# Single swaps in a minibinder against a Clostridium cofactor biosynthesis protein

A methionine on one of the target's strands stood out at this site, offering both its backbone for hydrogen bonding and its side chain for packing. The target was a nitrogenase iron-molybdenum cofactor biosynthesis protein from Clostridium, or possibly one domain of it.

Target sequence: MNVIKKHMLHKAIKKFDYGDLVNLPLSLQDTCVLAIGPKSCIRIFYFQAKKKNYNNKLYMLPVSEIQLISAEHLKLFEQAVEEIFNRSNYKNLIVLIMCSDIILGNNFESVIRYLEKKHNKNIKLFKRGPLVDNMMCPKERMISIVDSLY

Starting 93-residue minibinder: SDAERAESIRDRLAARVRAAAAESGESPSSIFVFLLLQPDGGWLITIRSDDGVRVVIDADDVEAIMRERGASDDDELVDAIFDLYLEEAREQR

Structure prediction before any mutation:
Amino acid sequence: MNVIKKHMLHKAIKKFDYGDLVNLPLSLQDTCVLAIGPKSCIRIFYFQAKKKNYNNKLYMLPVSEIQLISAEHLKLFEQAVEEIFNRSNYKNLIVLIMCSDIILGNNFESVIRYLEKKHNKNIKLFKRGPLVDNMMCPKERMISIVDSLY
Amino acid sequence: SDAERAESIRDRLAARVRAAAAESGESPSSIFVFLLLQPDGGWLITIRSDDGVRVVIDADDVEAIMRERGASDDDELVDAIFDLYLEEAREQR
């Protein structure tokens, strides 16, 4: 029920640790996370999720140097999301784009709109990197995204 | 580590796919090779085509493929995985 889901969200927000960005969305029943980026940029989320035993709800798509040079990562993103939706029943996906200054020129929004309509799912972007506009702190931005889903 | 081996296999498999496309004279490949990692060392390597041909390999599949196809190293494993993809593609026609 929506009332029960809102109550669970509020409890999760109270426990949300700023340094543990992925575990707020991972603590929610209907939500999984895809982290995309160079291996060095996404490694932290591996450790964060491992600590909280949310291992089966986090997917990491490490993009190699060859794939970046070939500009394949937008297509690989699309196909990886297809695979995640083929393997799972989550209603919500949060996409973490790390080191986004490397991939900021890609049109992820158009691909996301297509995938949302095709699969009847909610997909939200969270971009992090030195070139990202940080009008809100990362904790507040993640809370806002998750609140919009519930 | 298992993640490092999986990344090496992904890279070699992607190179194998690119080589096959170059030999056939095909422009940008409609065959996608990617690695999905999960915490605790779980991983999946996927070959997917636009038209729905799909092969997914995890660590247990690697051991089975090496045994059944006689692959003695990762280069032979990559060739065996790509052969499985081609076999799947033929069967779906």

All structures and outcomes came from comparing computer predictions, and none was measured. Each step made one swap in the template, meaning the best design up to that point.

## Step 1: L36H

Leu36, on the binder's first strand, lay against target Tyr59 and Glu83 and was swapped for histidine. In the prediction, the variant seemed to bind far less strongly than the template and was dropped. No reliable pose emerged, so its contacts could not be read. A polar ring was probably a poor substitute for hydrophobic packing here.

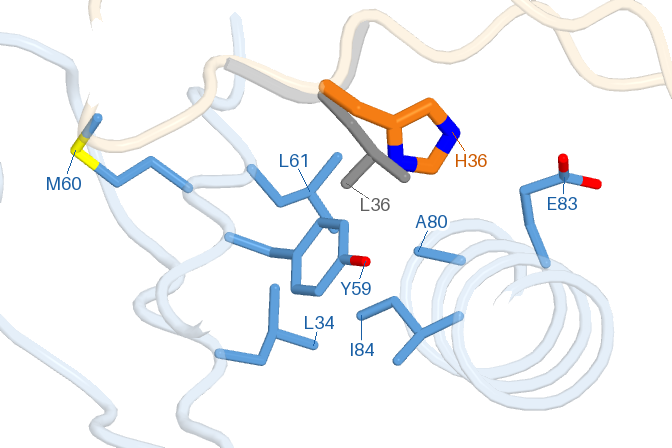
L36H laid onto the earlier pose, with the old side chain gray, the new one orange and target residues, including Tyr59, Leu61 and Glu83, blue. These views use one predicted model apiece and draw its polar contacts as dashes; the text follows the consensus of the predictions, so the two can differ.

## Step 2: F32I

Isoleucine replaced first-strand Phe32, which rested on Lys75, Leu76 and Gln79 of a target helix. The computed call was that binding went up, and F32I entered the template. Ile32 kept those partners, while binder Ser29 gained a backbone hydrogen bond to target Lys75. The smaller side chain may have let the neighboring loop settle closer.

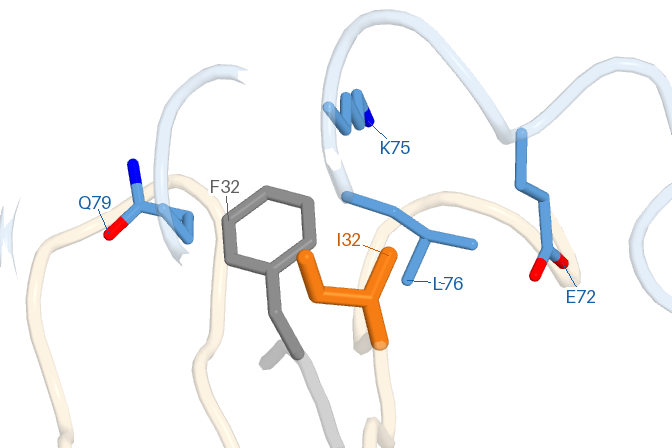
F32I beside target Glu72, Lys75, Leu76 and Gln79.

## Step 3: G42S

Gly42, on the binder's second strand, had no lasting contact with the target and became serine. This form was predicted to grip more tightly, and the swap was carried forward. Ser42 made no lasting contact either, so the contacts did not explain the gain. Replacing a flexible glycine may have steadied the strand.

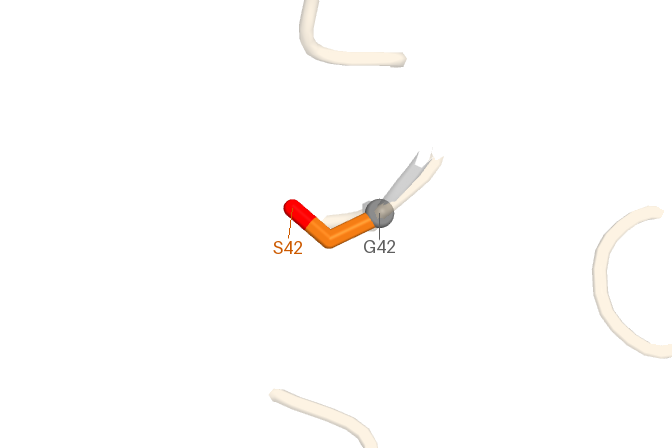
G42S, with no target residue near enough to draw.

## Step 4: R54P

Proline replaced Arg54 on the binder's third strand, where it formed a salt bridge with target Glu83 and sat near the like charge of target Arg87. The modelled variant appeared to bind less strongly than the template and was set aside. Pro54 had no steady hold on the target, although binder Leu44 now reached target Glu83. The lost salt bridge could account for the drop, as could proline's poor fit in strands.

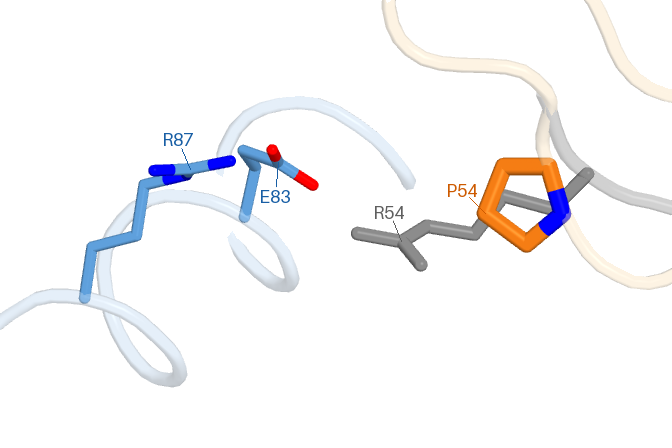
R54P with target Glu83 and Arg87.

## Step 5: Q38W

Gln38, at the end of the binder's first strand, only grazed target Leu58, Tyr59 and Arg87 before becoming tryptophan. Predicted binding was down, so glutamine stayed. Trp38 leaned on Tyr59 and Arg87, while binder Leu36 lost its contact with Tyr59. The large indole may have disturbed more packing than it supplied.

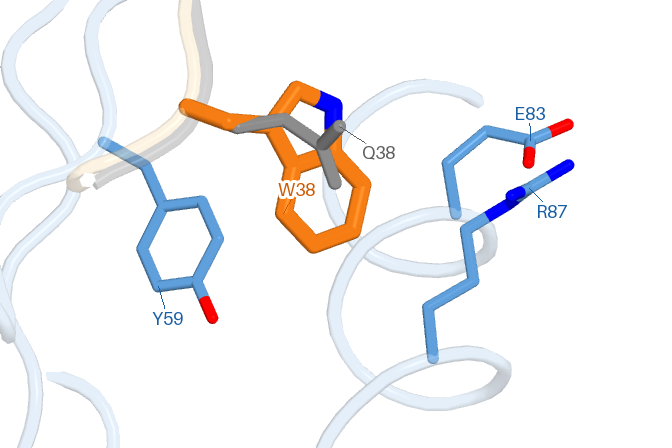
Q38W near target Tyr59, Glu83 and Arg87.

## Step 6: I32W

Binder Ile32, which touched target Lys75, Leu76 and Gln79, was swapped for tryptophan. This form was computed to hold the target less tightly and was not kept. Trp32 met target Glu72, Lys75 and Leu76, and the backbone hydrogen bond from binder Ser29 to Lys75 disappeared. Both aromatic residues tried here lacked that bond, suggesting that bulky rings held the loop away.

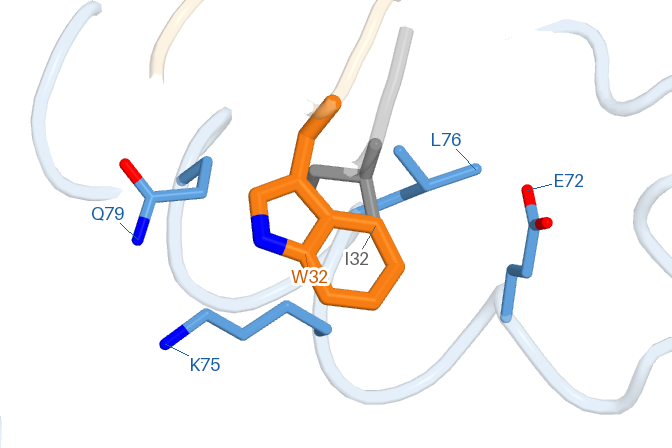
I32W among target Glu72, Lys75, Leu76 and Gln79.

## Step 7: L35Q

Glutamine replaced Leu35, a first-strand binder residue resting on target Pro62. The prediction suggested weaker binding than the template's, and leucine was retained. Gln35 still touched Pro62, so the difference probably lay in chemistry: a polar amide is a poorer partner for proline's hydrocarbon ring and costs more to remove from water.

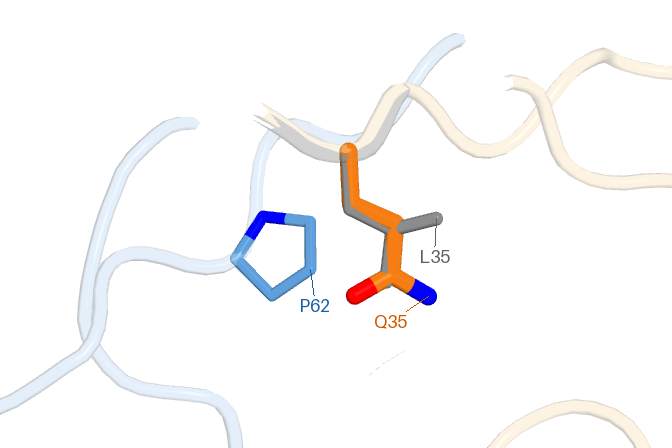
L35Q next to target Pro62.

## Step 8: R48M

Arg48, on the binder's second strand, lay along target Gln79 and hydrogen-bonded to it before the swap to methionine. The modelled call was a fall in binding, leaving the template unchanged. Met48 preserved the packing but not the hydrogen bond, whose loss was the likely cost. Binder Leu44 reached target Glu83 and binder Arg54 no longer sat close to target Arg87, but these shifts evidently did not compensate.

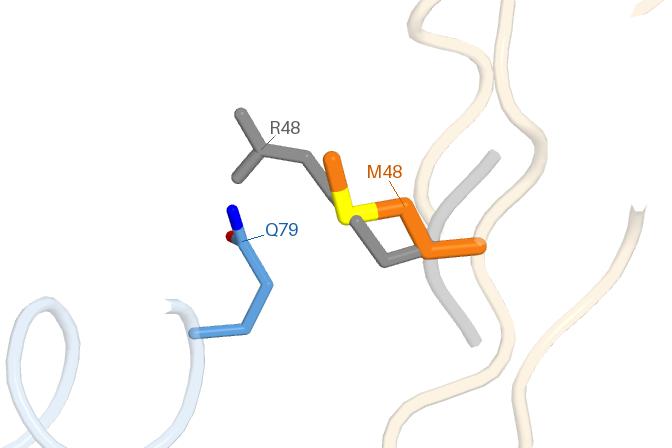
R48M alongside target Gln79.

## Step 9: F34L

Leucine replaced Phe34, which reached from the binder's first strand to target Leu61, Leu76, Gln79, Ala80 and Glu83. The F34L form gripped more tightly in the prediction and became the template. Binder Leu34 kept all those partners except Glu83. Binder Leu36 shifted from target Tyr59 to Leu61 and Ala80, and binder Gln38 gained a hydrogen bond to the backbone of target Asn56, although binder Pro39 left Asn56 and Lys57. A smaller hydrophobic residue apparently let the strand seat better.

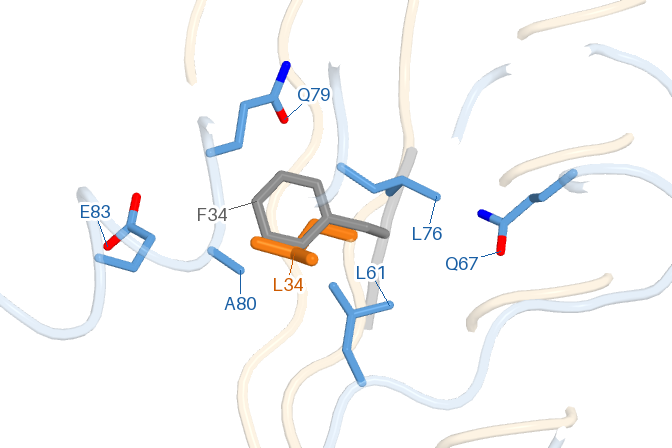
F34L with target Leu61, Gln67, Leu76, Gln79, Ala80 and Glu83.

## Step 10: V33A

Val33, whose backbone hydrogen-bonded to target Gln67 from the binder's first strand, was trimmed to alanine. As modelled, the variant seemed to bind far less strongly, and it was discarded. Ala33 lost that bond and only brushed target Leu76. Binder Arg10 also let go of target Pro62, and binder Ser29 of target Glu72. Alanine has the same backbone atoms, so valine's branched side chain had probably helped hold the strand in position.

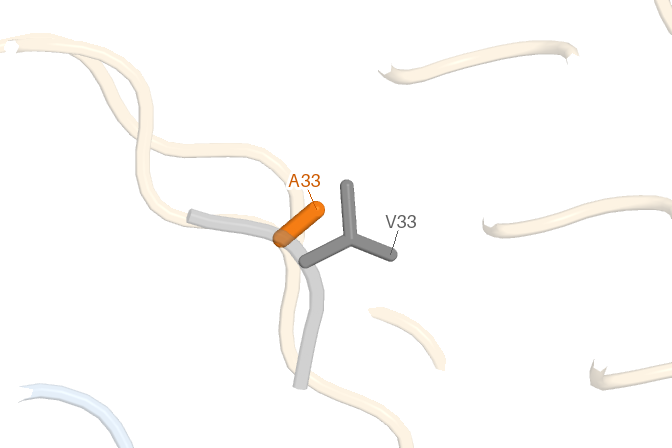
V33A, with no target residue within drawing distance.

## Step 11: Q38F

Binder Gln38, by now touching target Tyr59 and bonded to the Asn56 backbone, became phenylalanine. Computed binding was flat, and the template stood. Phe38 lay against target Tyr59 and Arg87 without the hydrogen bond. Binder Arg10 gained a bond to target Gln67, while binder Leu34 and Leu36 lost target Leu61. These gains and losses plausibly cancelled.

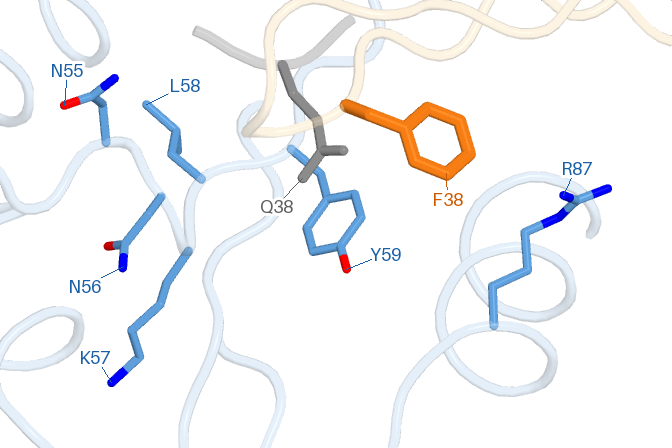
Q38F near target Asn56, Tyr59 and Arg87.

## Step 12: L37E

Glutamate replaced first-strand Leu37, which paired backbone to backbone with target Met60 and packed against Met60 and Pro62. This form was expected to grip about as tightly as the template and was not adopted. Glu37 retained those contacts and added a salt bridge to target Lys39, but binder Ser29 lost target Glu72. That loss, or the cost of partly burying a charge, may have offset the bridge.

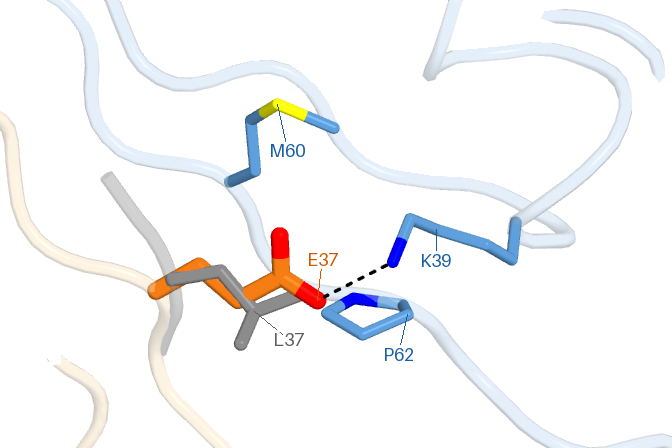
L37E with target Lys39, Met60 and Pro62.

## Step 13: L44T

Leu44, on the binder's second strand, leaned on target Arg87 and was swapped for threonine. The variant appeared to match the template in predicted strength, so leucine stayed. Thr44 still touched Arg87 and added a hydrogen bond to it, while binder Ser29 lost its bond to target Glu72. Competition from water may have left the new bond worth little.

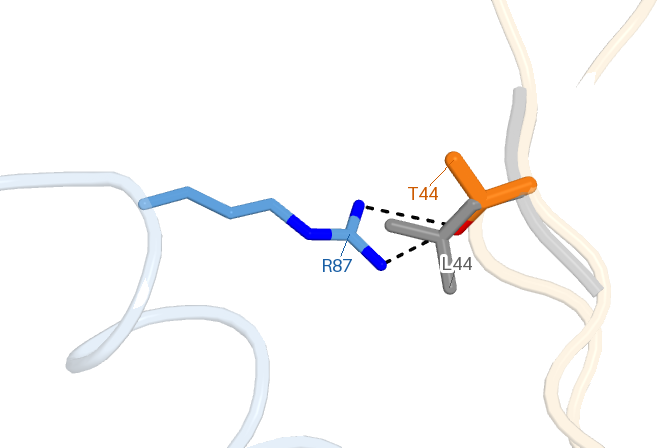
L44T beside target Arg87.

## Step 14: Q38E

Glutamate replaced binder Gln38, the partner of target Tyr59 and the Asn56 backbone. The computed call was little change in binding, and the swap was left behind. Glu38 exchanged those contacts for a salt bridge with target Arg87, and binder Leu36 moved from target Leu61 and Ala80 back to Tyr59. It looked like an even trade.

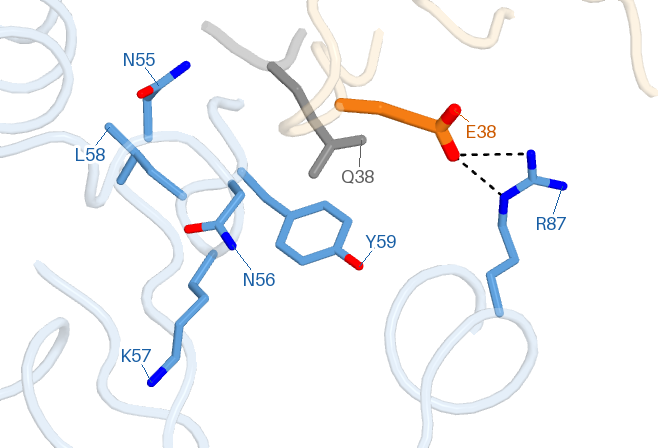
Q38E with target Asn56, Tyr59 and Arg87.

## Step 15: D40T

Asp40, in the loop after the binder's first strand, touched target Asn55 and became threonine. The modelled grip was about as tight as before, and aspartate remained. Thr40 reached both Asn55 and Asn56 of the target, but light packing on this polar rim probably added little.

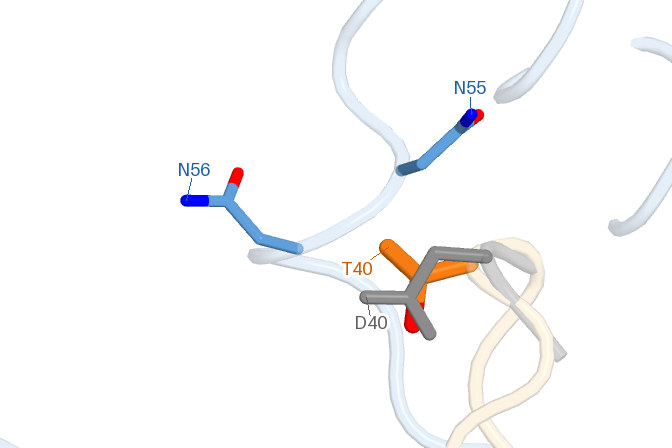
D40T next to target Asn55 and Asn56.

## Step 16: I32V

Binder Ile32, which in this template met target Glu72, Lys75 and Leu76, was shortened to valine. The variant seemed to bind about as strongly in the prediction, and isoleucine was kept. Val32 held Glu72 and Leu76 but not Lys75, and binder Thr46 lost target Glu83. A compact, branched side chain was apparently enough here.

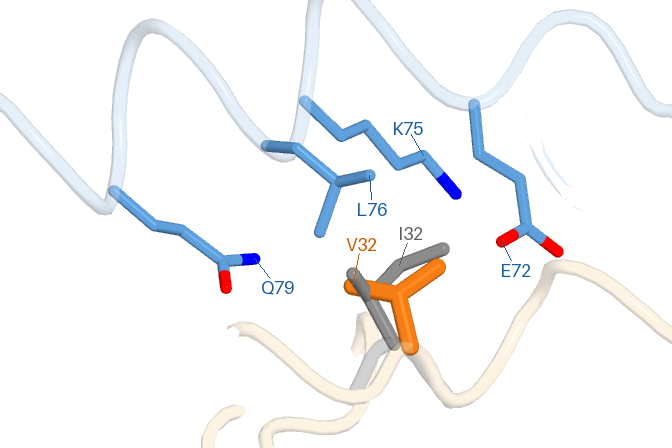
I32V beside target Glu72, Lys75, Leu76 and Gln79.

## Step 17: Q38I

Isoleucine replaced binder Gln38, which rested on target Tyr59 and bonded to the Asn56 backbone. Predicted binding stayed level, and the template did not change. Ile38 kept only the Tyr59 contact, and binder Leu36 and Pro39 joined it on that ring. The extra packing may have made up for the missing hydrogen bond.

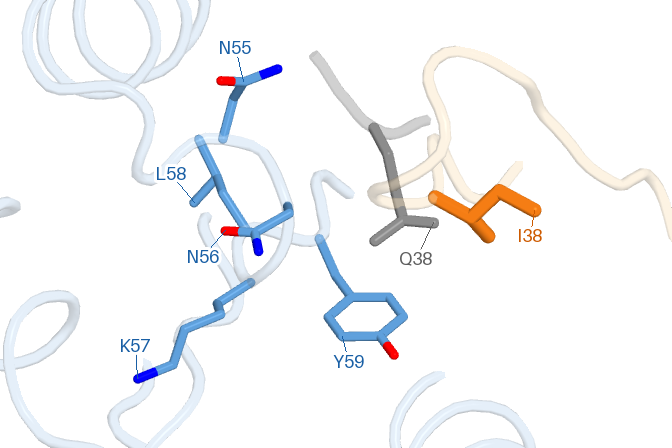
Q38I near target Asn55, Asn56, Lys57, Leu58 and Tyr59.

## The design carrying F32I, F34L and G42S

The best design was the template from step 9, which was predicted to bind far more strongly than the start and had a confidently modelled interface.

Final sequence: SDAERAESIRDRLAARVRAAAAESGESPSSIIVLLLLQPDGSWLITIRSDDGVRVVIDADDVEAIMRERGASDDDELVDAIFDLYLEEAREQR

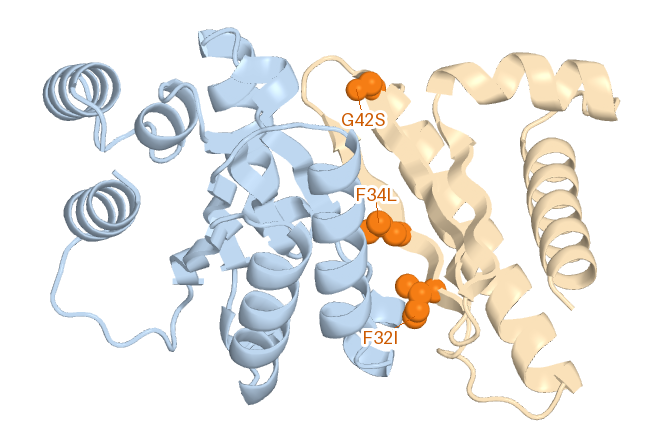
The final complex, with the target pale blue, the binder pale orange and the side chains changed by F32I, F34L and G42S as orange spheres.

## What the predictions favored

The binder's first strand carried the interface, held by backbone hydrogen bonds from Val33 to target Gln67 and from Leu37 to target Met60. Facing the target's Leu61, Leu76 and Ala80, the predictions favored medium-sized aliphatic side chains: isoleucine or valine at binder position 32, and leucine at 34 and 36. They also preferred valine at 33, and leucine at 35 over target Pro62.

Around that strand, they favored binder arginines at 48 and 54, facing target Gln79 and Glu83, and serine over glycine at 42. Binder positions 37, 38, 40 and 44 tolerated changes in chemistry, but new salt bridges or hydrogen bonds from swaps there brought no predicted gain.

The predictions argued against aromatic rings at binder positions 32 and 34, glutamine at 35, tryptophan at 38, methionine at 48 and proline at 54. They argued most strongly against histidine at 36 and alanine at 33, which probably undermined the main strand's hydrophobic face and its shape, respectively.